Substitutions in a minibinder against a Chromobacterium four helix bundle protein

A tryptophan on a loop near the amino terminus is the most distinctive residue of the binding site on this target, a four helix bundle protein from Chromobacterium. Most of the remaining site is helical, with a phenylalanine and a methionine lying among charged and polar side chains. The binder is a 94-residue minibinder that meets this surface with strands and loops. All structures and binding effects described here are computed, not measured.

Target sequence: MRKRTHRKVWQLPPQGIPGLPVGSPMSPLADHCQTRSLKRMLTADRPPSEWVPRDVNELIYLSNTVAKLVKRYPEYATADRLAIGRELQGVLSEAKRRRREHGHYGLTGGEWTALRRTVATLQSWLETVPTQRIFAAEMEVDRAMVADDLGKAA

Starting binder sequence: MVEVTPRKDGKKLLFNIRIIQDEYFTLDADDKGLVSGILVIKLKDKDGVEQYLPVRITFKLPDDGNPVEINKAVEVPFPVPDDVEVEAMAYFND

Backbone model:
Amino acid sequence: MRKRTHRKVWQLPPQGIPGLPVGSPMSPLADHCQTRSLKRMLTADRPPSEWVPRDVNELIYLSNTVAKLVKRYPEYATADRLAIGRELQGVLSEAKRRRREHGHYGLTGGEWTALRRTVATLQSWLETVPTQRIFAAEMEVDRAMVADDLGKAA
Amino acid sequence: MVEVTPRKDGKKLLFNIRIIQDEYFTLDADDKGLVSGILVIKLKDKDGVEQYLPVRITFKLPDDGNPVEINKAVEVPFPVPDDVEVEAMAYFND
């Protein structure tokens, strides 16, 4: 009787690594995405004058993640999505500029309406994107931010 | 800032997690002093096949004011081959 070889391509059992929570290991990626979506939507609904830098940083992460997804997966780069992404980026740039000038974030009523709409639209679209693609993009965005911080610290 | 440095050690994947809080990133502990998060582990074999493994992490927020450093070990059934690339990223609730 021939024994099965143990020299096949090494594979991690899906969600079965010893020491991981039993019960729902496949859902932590989905839970993370939902939590992040809710946080971004709640931030967008608060008046910009109440934002702290970590609020804006979270929305910038959304903008950068969308930019990475459309670059990495060309089927996502529709004209409407590119325009919405540019609109979000523009509104966030204005919020950052006004914080530098006035000590707190601020948007006009029209800009705030655009922010809420663009965040909601992009988060709704992300629900249709495979979770692993979202994390691949987020890892690239986070790595770029970490590398930039280390360069500054040096 | 959150920086995760992975290392292979036999049947373990070891992750050094360094956290520096600033105005753009703060850790929020619950009423028991605990911070909760997720460590997302990416494994990429020599053929370019990627796998993503989430691991929940919890730690007590130190009260000493220094940068936070956490070491997380994840046990695996077999040693991860040298030609499997390991990367990771950590996310925390605020």

Each mutant is made from, and compared with, the best design so far, called the baseline. Substitutions are always in the binder.

1. The first mutant combines Leu43 to Trp with Glu87 to Val. Leu43, in strand 3, rests against target Trp10 and Leu12, while Glu87, in strand 6, forms a salt bridge with target Arg143. The predicted verdict is strongly destabilizing for binding. No reliable model of the complex emerges, so new contacts cannot be assigned. The bulky indole may crowd the target loop, and valine cannot pair with arginine, but the two effects cannot be separated. The starting design remains the baseline.

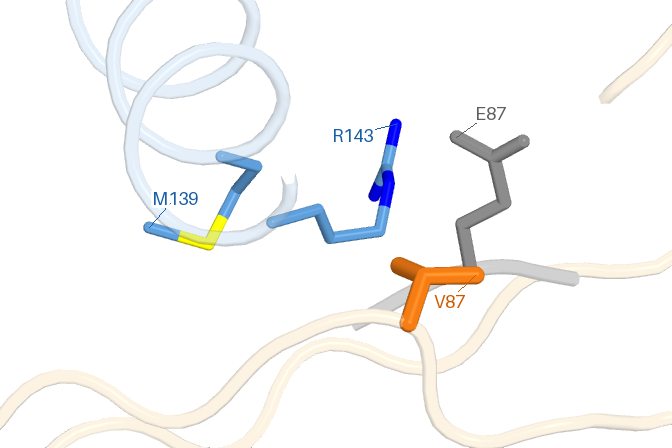
Glu87 to Val is shown with target Met139 and Arg143, the old side chain in gray, the new one in orange and target residues in blue. In every panel, a dashed line is a polar contact in that particular model; only those that persist from model to model count as bonds in the text.

2. Here Glu23 to Arg is examined, at a loop position that touches target Pro53. Predicted binding is greatly diminished, and the substitution is dropped. The binder can no longer be placed with confidence. Charge reversal is a possible cause, since target Pro53 adjoins the positively charged Arg54.

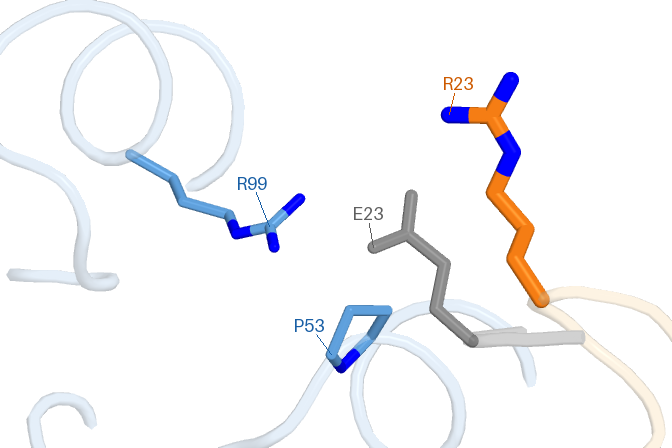
Glu23 to Arg, laid onto the earlier design's pose, is shown with target Pro53 and Arg99.

3. Tyr52 to Phe removes the hydroxyl from a strand 4 ring that lies against target Gln132, Phe135, Ala136 and Met139. The modelled interface is plausibly more stable afterward, and this mutant becomes the baseline. Phe52 keeps the same partners, and binder Phe78 gains contact with target Trp10. This largely nonpolar patch probably suits a plain ring, because a hydroxyl is costly to bury without a hydrogen bond.

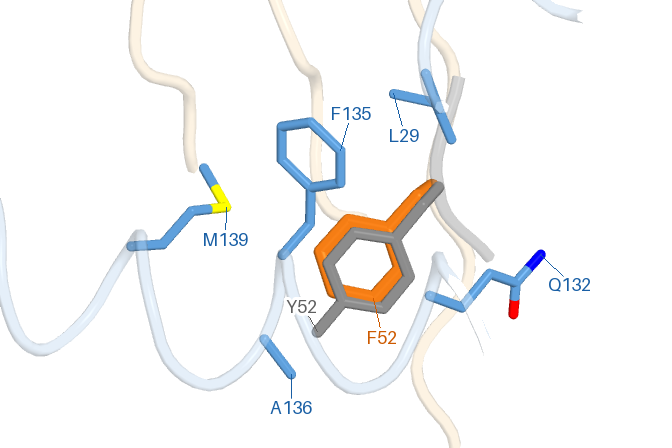
Tyr52 to Phe is shown with target Leu29, Gln132, Phe135, Ala136 and Met139.

4. Pro54 to Phe alters a strand 4 residue in contact with target Leu20, Pro28 and Leu29. The mutant is predicted to lose a great deal of affinity and is set aside. It yields no dependable bound arrangement. A reasonable inference is that the space occupied by the compact proline cannot hold a phenyl ring.

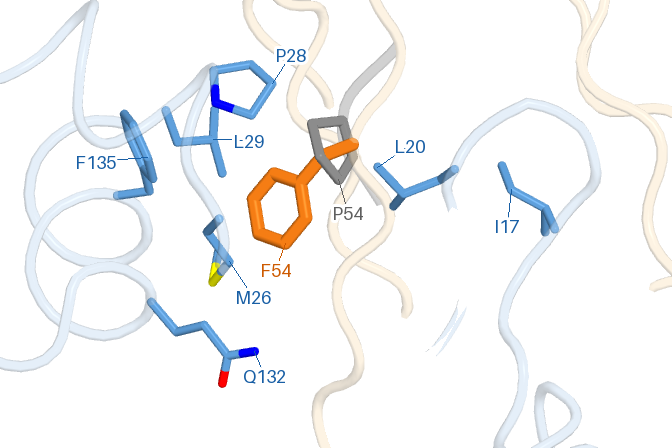
Pro54 to Phe is shown with target residues including Leu20, Pro28, Leu29 and Phe135.

5. The substitution is Gln51 to Ala, in strand 4, where the glutamine touches target Gln11. The computed verdict is destabilizing for binding, so Gln51 stays. The binder shifts, bringing Ala51 against target Leu12 and binder Val84 against target Trp10, while binder Leu53 and Pro77 part from target Leu12 and Pro13, respectively. The longer side chain may help keep the target loop in register.

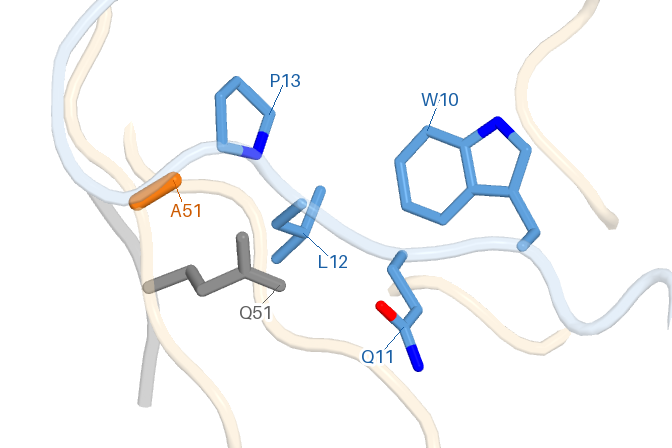
Gln51 to Ala is shown with target Trp10, Gln11, Leu12 and Pro13.

6. Here Pro54 to Asp is examined, again replacing the proline that meets target Leu20, Pro28 and Leu29. Binding is expected to be diminished, and the baseline stands. Of those partners, Asp54 retains only Pro28. Binder Phe78 also loses target Trp10, and binder Lys42 comes close to the like charge of target Arg72. A carboxylate probably finds little compensation for shedding water in such nonpolar surroundings.

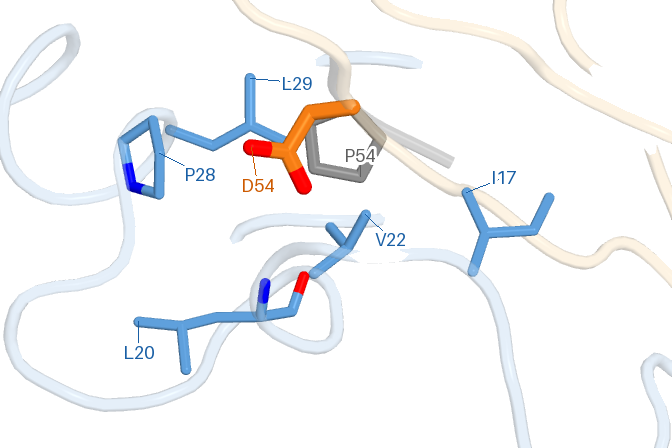
Pro54 to Asp is shown with target Ile17, Leu20, Val22, Pro28 and Leu29.

7. Leu53 to Ile moves the branch point of a strand 4 side chain that sits against target Leu12 and Ile17. The modelled interface is plausibly as stable as before, and leucine is retained. The binder repositions, with Ile53 only grazing target Leu20. The contacts do not explain why this rearrangement costs so little.

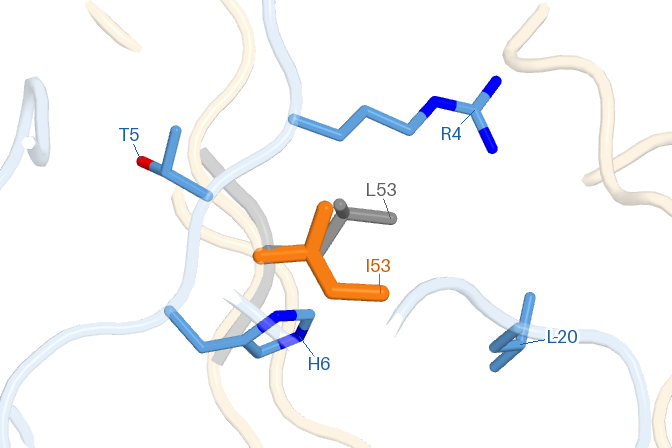
Leu53 to Ile, with the old binder laid onto the new pose, is shown with target Arg4, Thr5, His6 and Leu20.

8. Tyr91 to Gln replaces a strand 6 ring that leans on target His32 and Phe135. The mutant gains greatly in predicted affinity and becomes the baseline, carrying Phe52 with it. Gln91 hydrogen bonds to target His32, Arg36 and Glu138. Elsewhere, binder Thr26 settles against target Arg54 and binder Asn93 against target Thr35, while binder Val40 and Pro54 lose target Leu29 and Pro28, respectively. A flexible amide that both donates and accepts hydrogen bonds appears to match this polar cluster better than a rigid phenol.

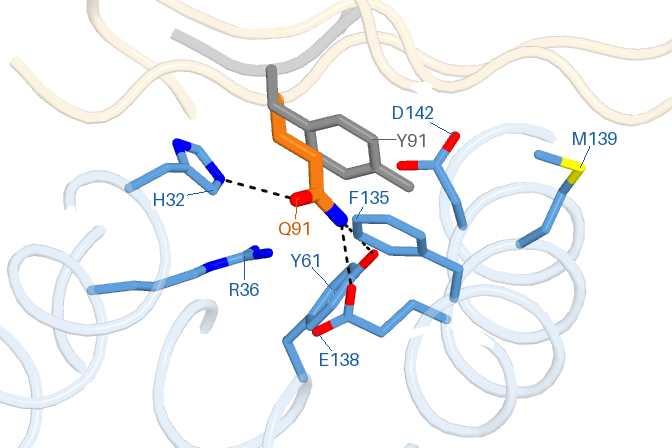
Tyr91 to Gln is shown with target residues including His32, Arg36, Phe135 and Glu138.

9. This mutant pairs two loop substitutions, Phe78 to Glu and Asp94 to Asn. In the baseline, Phe78 only brushes target Trp10, and Asp94 has no lasting contact with the target. The predicted verdict is stabilizing for binding, and both are carried forward. Glu78 forms a salt bridge with target Lys8 and a backbone hydrogen bond with target Trp10, while Asn94 makes a backbone hydrogen bond with target Lys39. Exchanging marginal contact for defined polar interactions probably helps, although neither substitution can be credited alone.

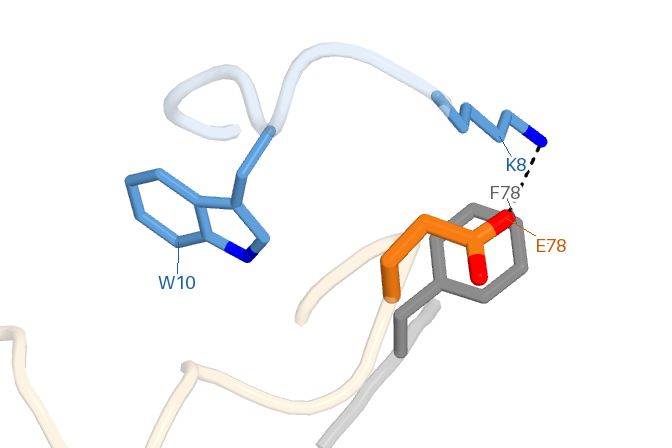
Phe78 to Glu is shown with target Lys8 and Trp10.

10. Here Glu3 to Leu is examined, at a strand 1 position with no persistent target partner. Computed binding is essentially unaffected, and the baseline is unchanged. Leu3 makes glancing contact with target Val146, and binder Asn93 no longer rests on target His32. The position seems too peripheral for added nonpolar surface to matter.

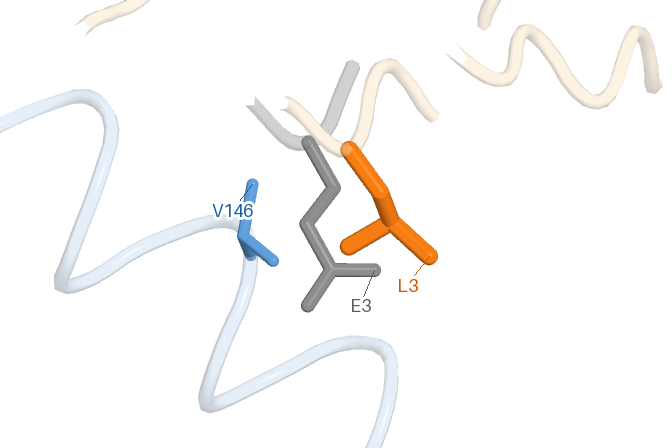
Glu3 to Leu is shown with target Val146.

11. Thr26 to Val is combined with Arg56 to Tyr. Thr26, in a loop, touches and hydrogen bonds to target Arg54, and Arg56, in strand 4, lies against target Pro28. The predicted interface is about as stable as before, and neither substitution is kept. Val26 still touches the arginine but lacks the hydrogen bond, Tyr56 still meets the proline, and binder Phe52 gains a backbone hydrogen bond to target Gln132. Either the threonine hydroxyl contributes little or the other changes offset its loss.

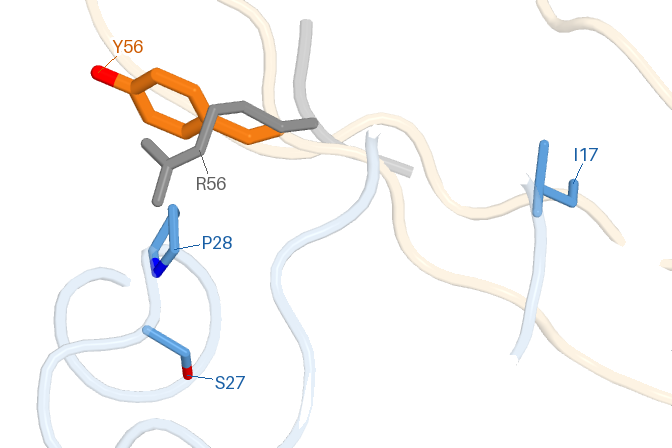
Arg56 to Tyr is shown with target Ile17, Ser27 and Pro28.

12. Pro54 to Gly removes a side chain that, in the present baseline, contacts target Phe135. The mutant roughly keeps its predicted affinity, and proline stays. Gly54 lightly touches target Pro28 and Leu29. Binder Tyr24, Val40 and Val55 gain contact with target Asn57, Leu29 and Leu20, respectively, whereas binder Ile38 loses its packing with target Phe135, as does binder Asn93 with target His32 and Thr35. Together with the Phe and Asp mutants of an earlier baseline, this suggests that position 54 needs a small, uncharged residue more than proline itself.

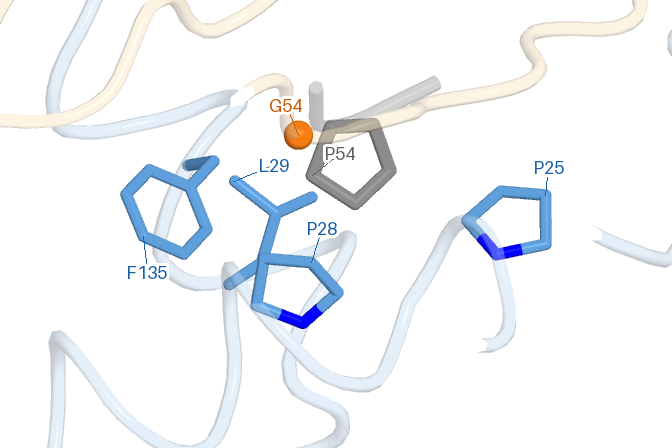
Pro54 to Gly is shown with target Pro25, Pro28, Leu29 and Phe135.

13. The substitutions are Met1 to Arg and Arg56 to Tyr. Met1, in strand 1, touches target Val146, and Arg56 touches target Pro28. The computed verdict is destabilizing for binding, and both are dropped. Arg1 extends along target Val146, Asp149 and Leu150, and Tyr56 stays on target Pro28, but binder Glu78 loses its backbone hydrogen bond to target Trp10. That loss may outweigh the added contact. The tolerance of Tyr56 in mutant 11 casts suspicion on Arg1, without isolating it.

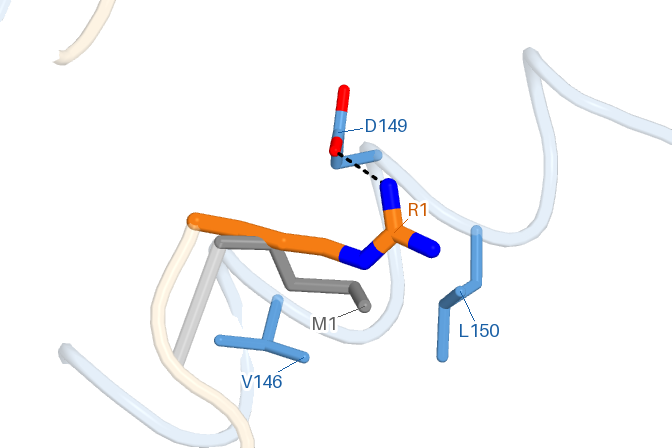
Met1 to Arg is shown with target Val146, Asp149 and Leu150.

14. Here Arg56 to Phe is examined alone, at the strand 4 contact with target Pro28. Modelled binding is little affected, so arginine remains. Phe56 spans target Pro28 and Leu29, binder Phe52 gains a backbone hydrogen bond to target Gln132, and binder Asn93 loses target Thr35. An aromatic ring and the aliphatic stem of arginine apparently cover the target proline about equally well.

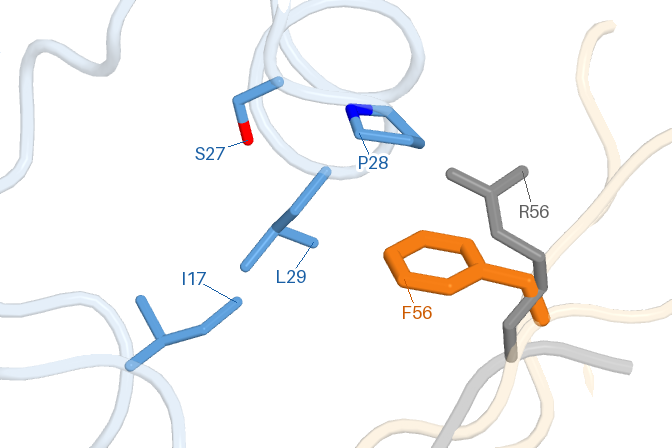
Arg56 to Phe is shown with target Ile17, Ser27, Pro28 and Leu29.

15. Glu87 to Asp shortens the strand 6 side chain that pairs with target Arg143. The computed interface is plausibly as stable as before, and the baseline holds. Asp87 keeps the salt bridge and touches target Met139. Backbone hydrogen bonds appear from binder Phe52 and Ala88 to target Gln132 and Arg143, respectively. Target Trp10 gains contact with binder Val84 but loses its backbone hydrogen bond with binder Glu78. Charge seems to matter more than length at position 87.

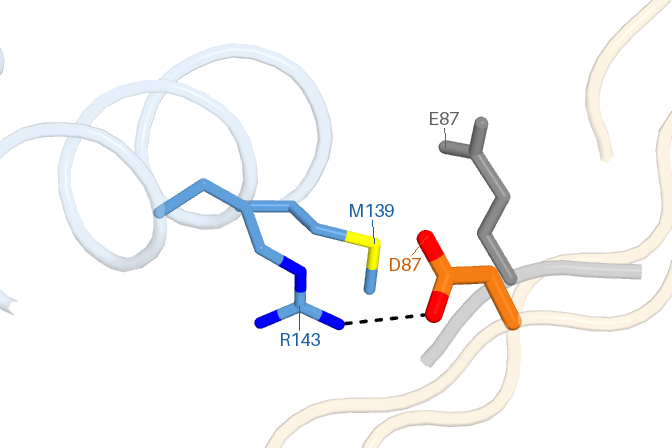
Glu87 to Asp is shown with target Met139 and Arg143.

16. Arg56 to Tyr is combined with Glu78 to Leu. Arg56 lies on target Pro28, while Glu78 has a salt bridge with target Lys8 and a backbone hydrogen bond with target Trp10. The mutant suffers a large loss of predicted affinity and is not kept. Tyr56 holds the proline contact, and Leu78 keeps the backbone bond and rests on the tryptophan, but the salt bridge is gone. Binder Gln91 also loses its hydrogen bond to target Arg36, and binder Asn93 its packing with target His32. Binder Pro54 trades target Phe135 for Pro28, and binder Val40 and Val55 reach target Leu29 and Leu20, respectively. Since aromatic residues at position 56 are tolerated in mutants 11 and 14, removal of the Glu78 charge is the likelier cause, though it is not tested alone.

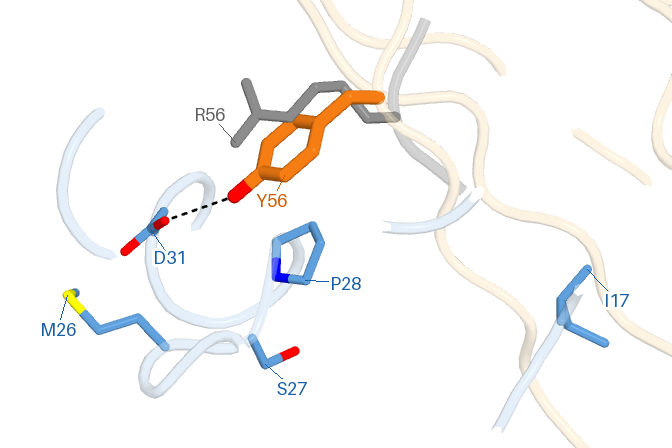
Arg56 to Tyr is shown with target Ile17, Met26, Ser27, Pro28 and Asp31.

The best design overall is mutant 9, which carries Tyr52 to Phe, Phe78 to Glu, Tyr91 to Gln and Asp94 to Asn. It is predicted to bind far better than the starting design, and its interface is modelled with confidence.

Final binder sequence: MVEVTPRKDGKKLLFNIRIIQDEYFTLDADDKGLVSGILVIKLKDKDGVEQFLPVRITFKLPDDGNPVEINKAVEVPEPVPDDVEVEAMAQFNN

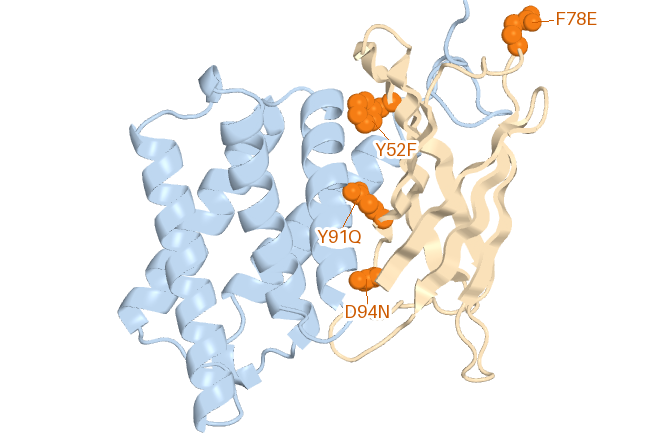
The whole final complex is shown with the target in pale blue, the binder in pale orange and the side chains that differ from the start as orange spheres.

Against this target, the predictions favor a nonpolar center bordered by well-matched polar groups. Binder Phe52, preferred over tyrosine, joins Ile38, Val40, Pro54 and Met89 around target Phe135, while binder Leu43, Val80 and Pro81 surround target Trp10. The largest predicted gain comes from glutamine at binder position 91, facing target His32, Arg36 and Glu138. The models also favor acidic side chains opposite basic ones, with binder positions 78 and 87 meeting target Lys8 and Arg143, and either Glu or Asp serving at 87. Binder Asp28 and Glu50 form further salt bridges, though neither is varied.

The predictions disfavor a bulky or acidic residue at binder position 54, arginine at 23 and alanine at 51. Less certainly, because the evidence comes from paired substitutions, they argue against nonpolar replacements for the acids at 78 and 87, tryptophan at 43 and arginine at 1. Leucine at 3, isoleucine at 53, glycine at 54 and phenylalanine at 56 are tolerated but offer no expected gain.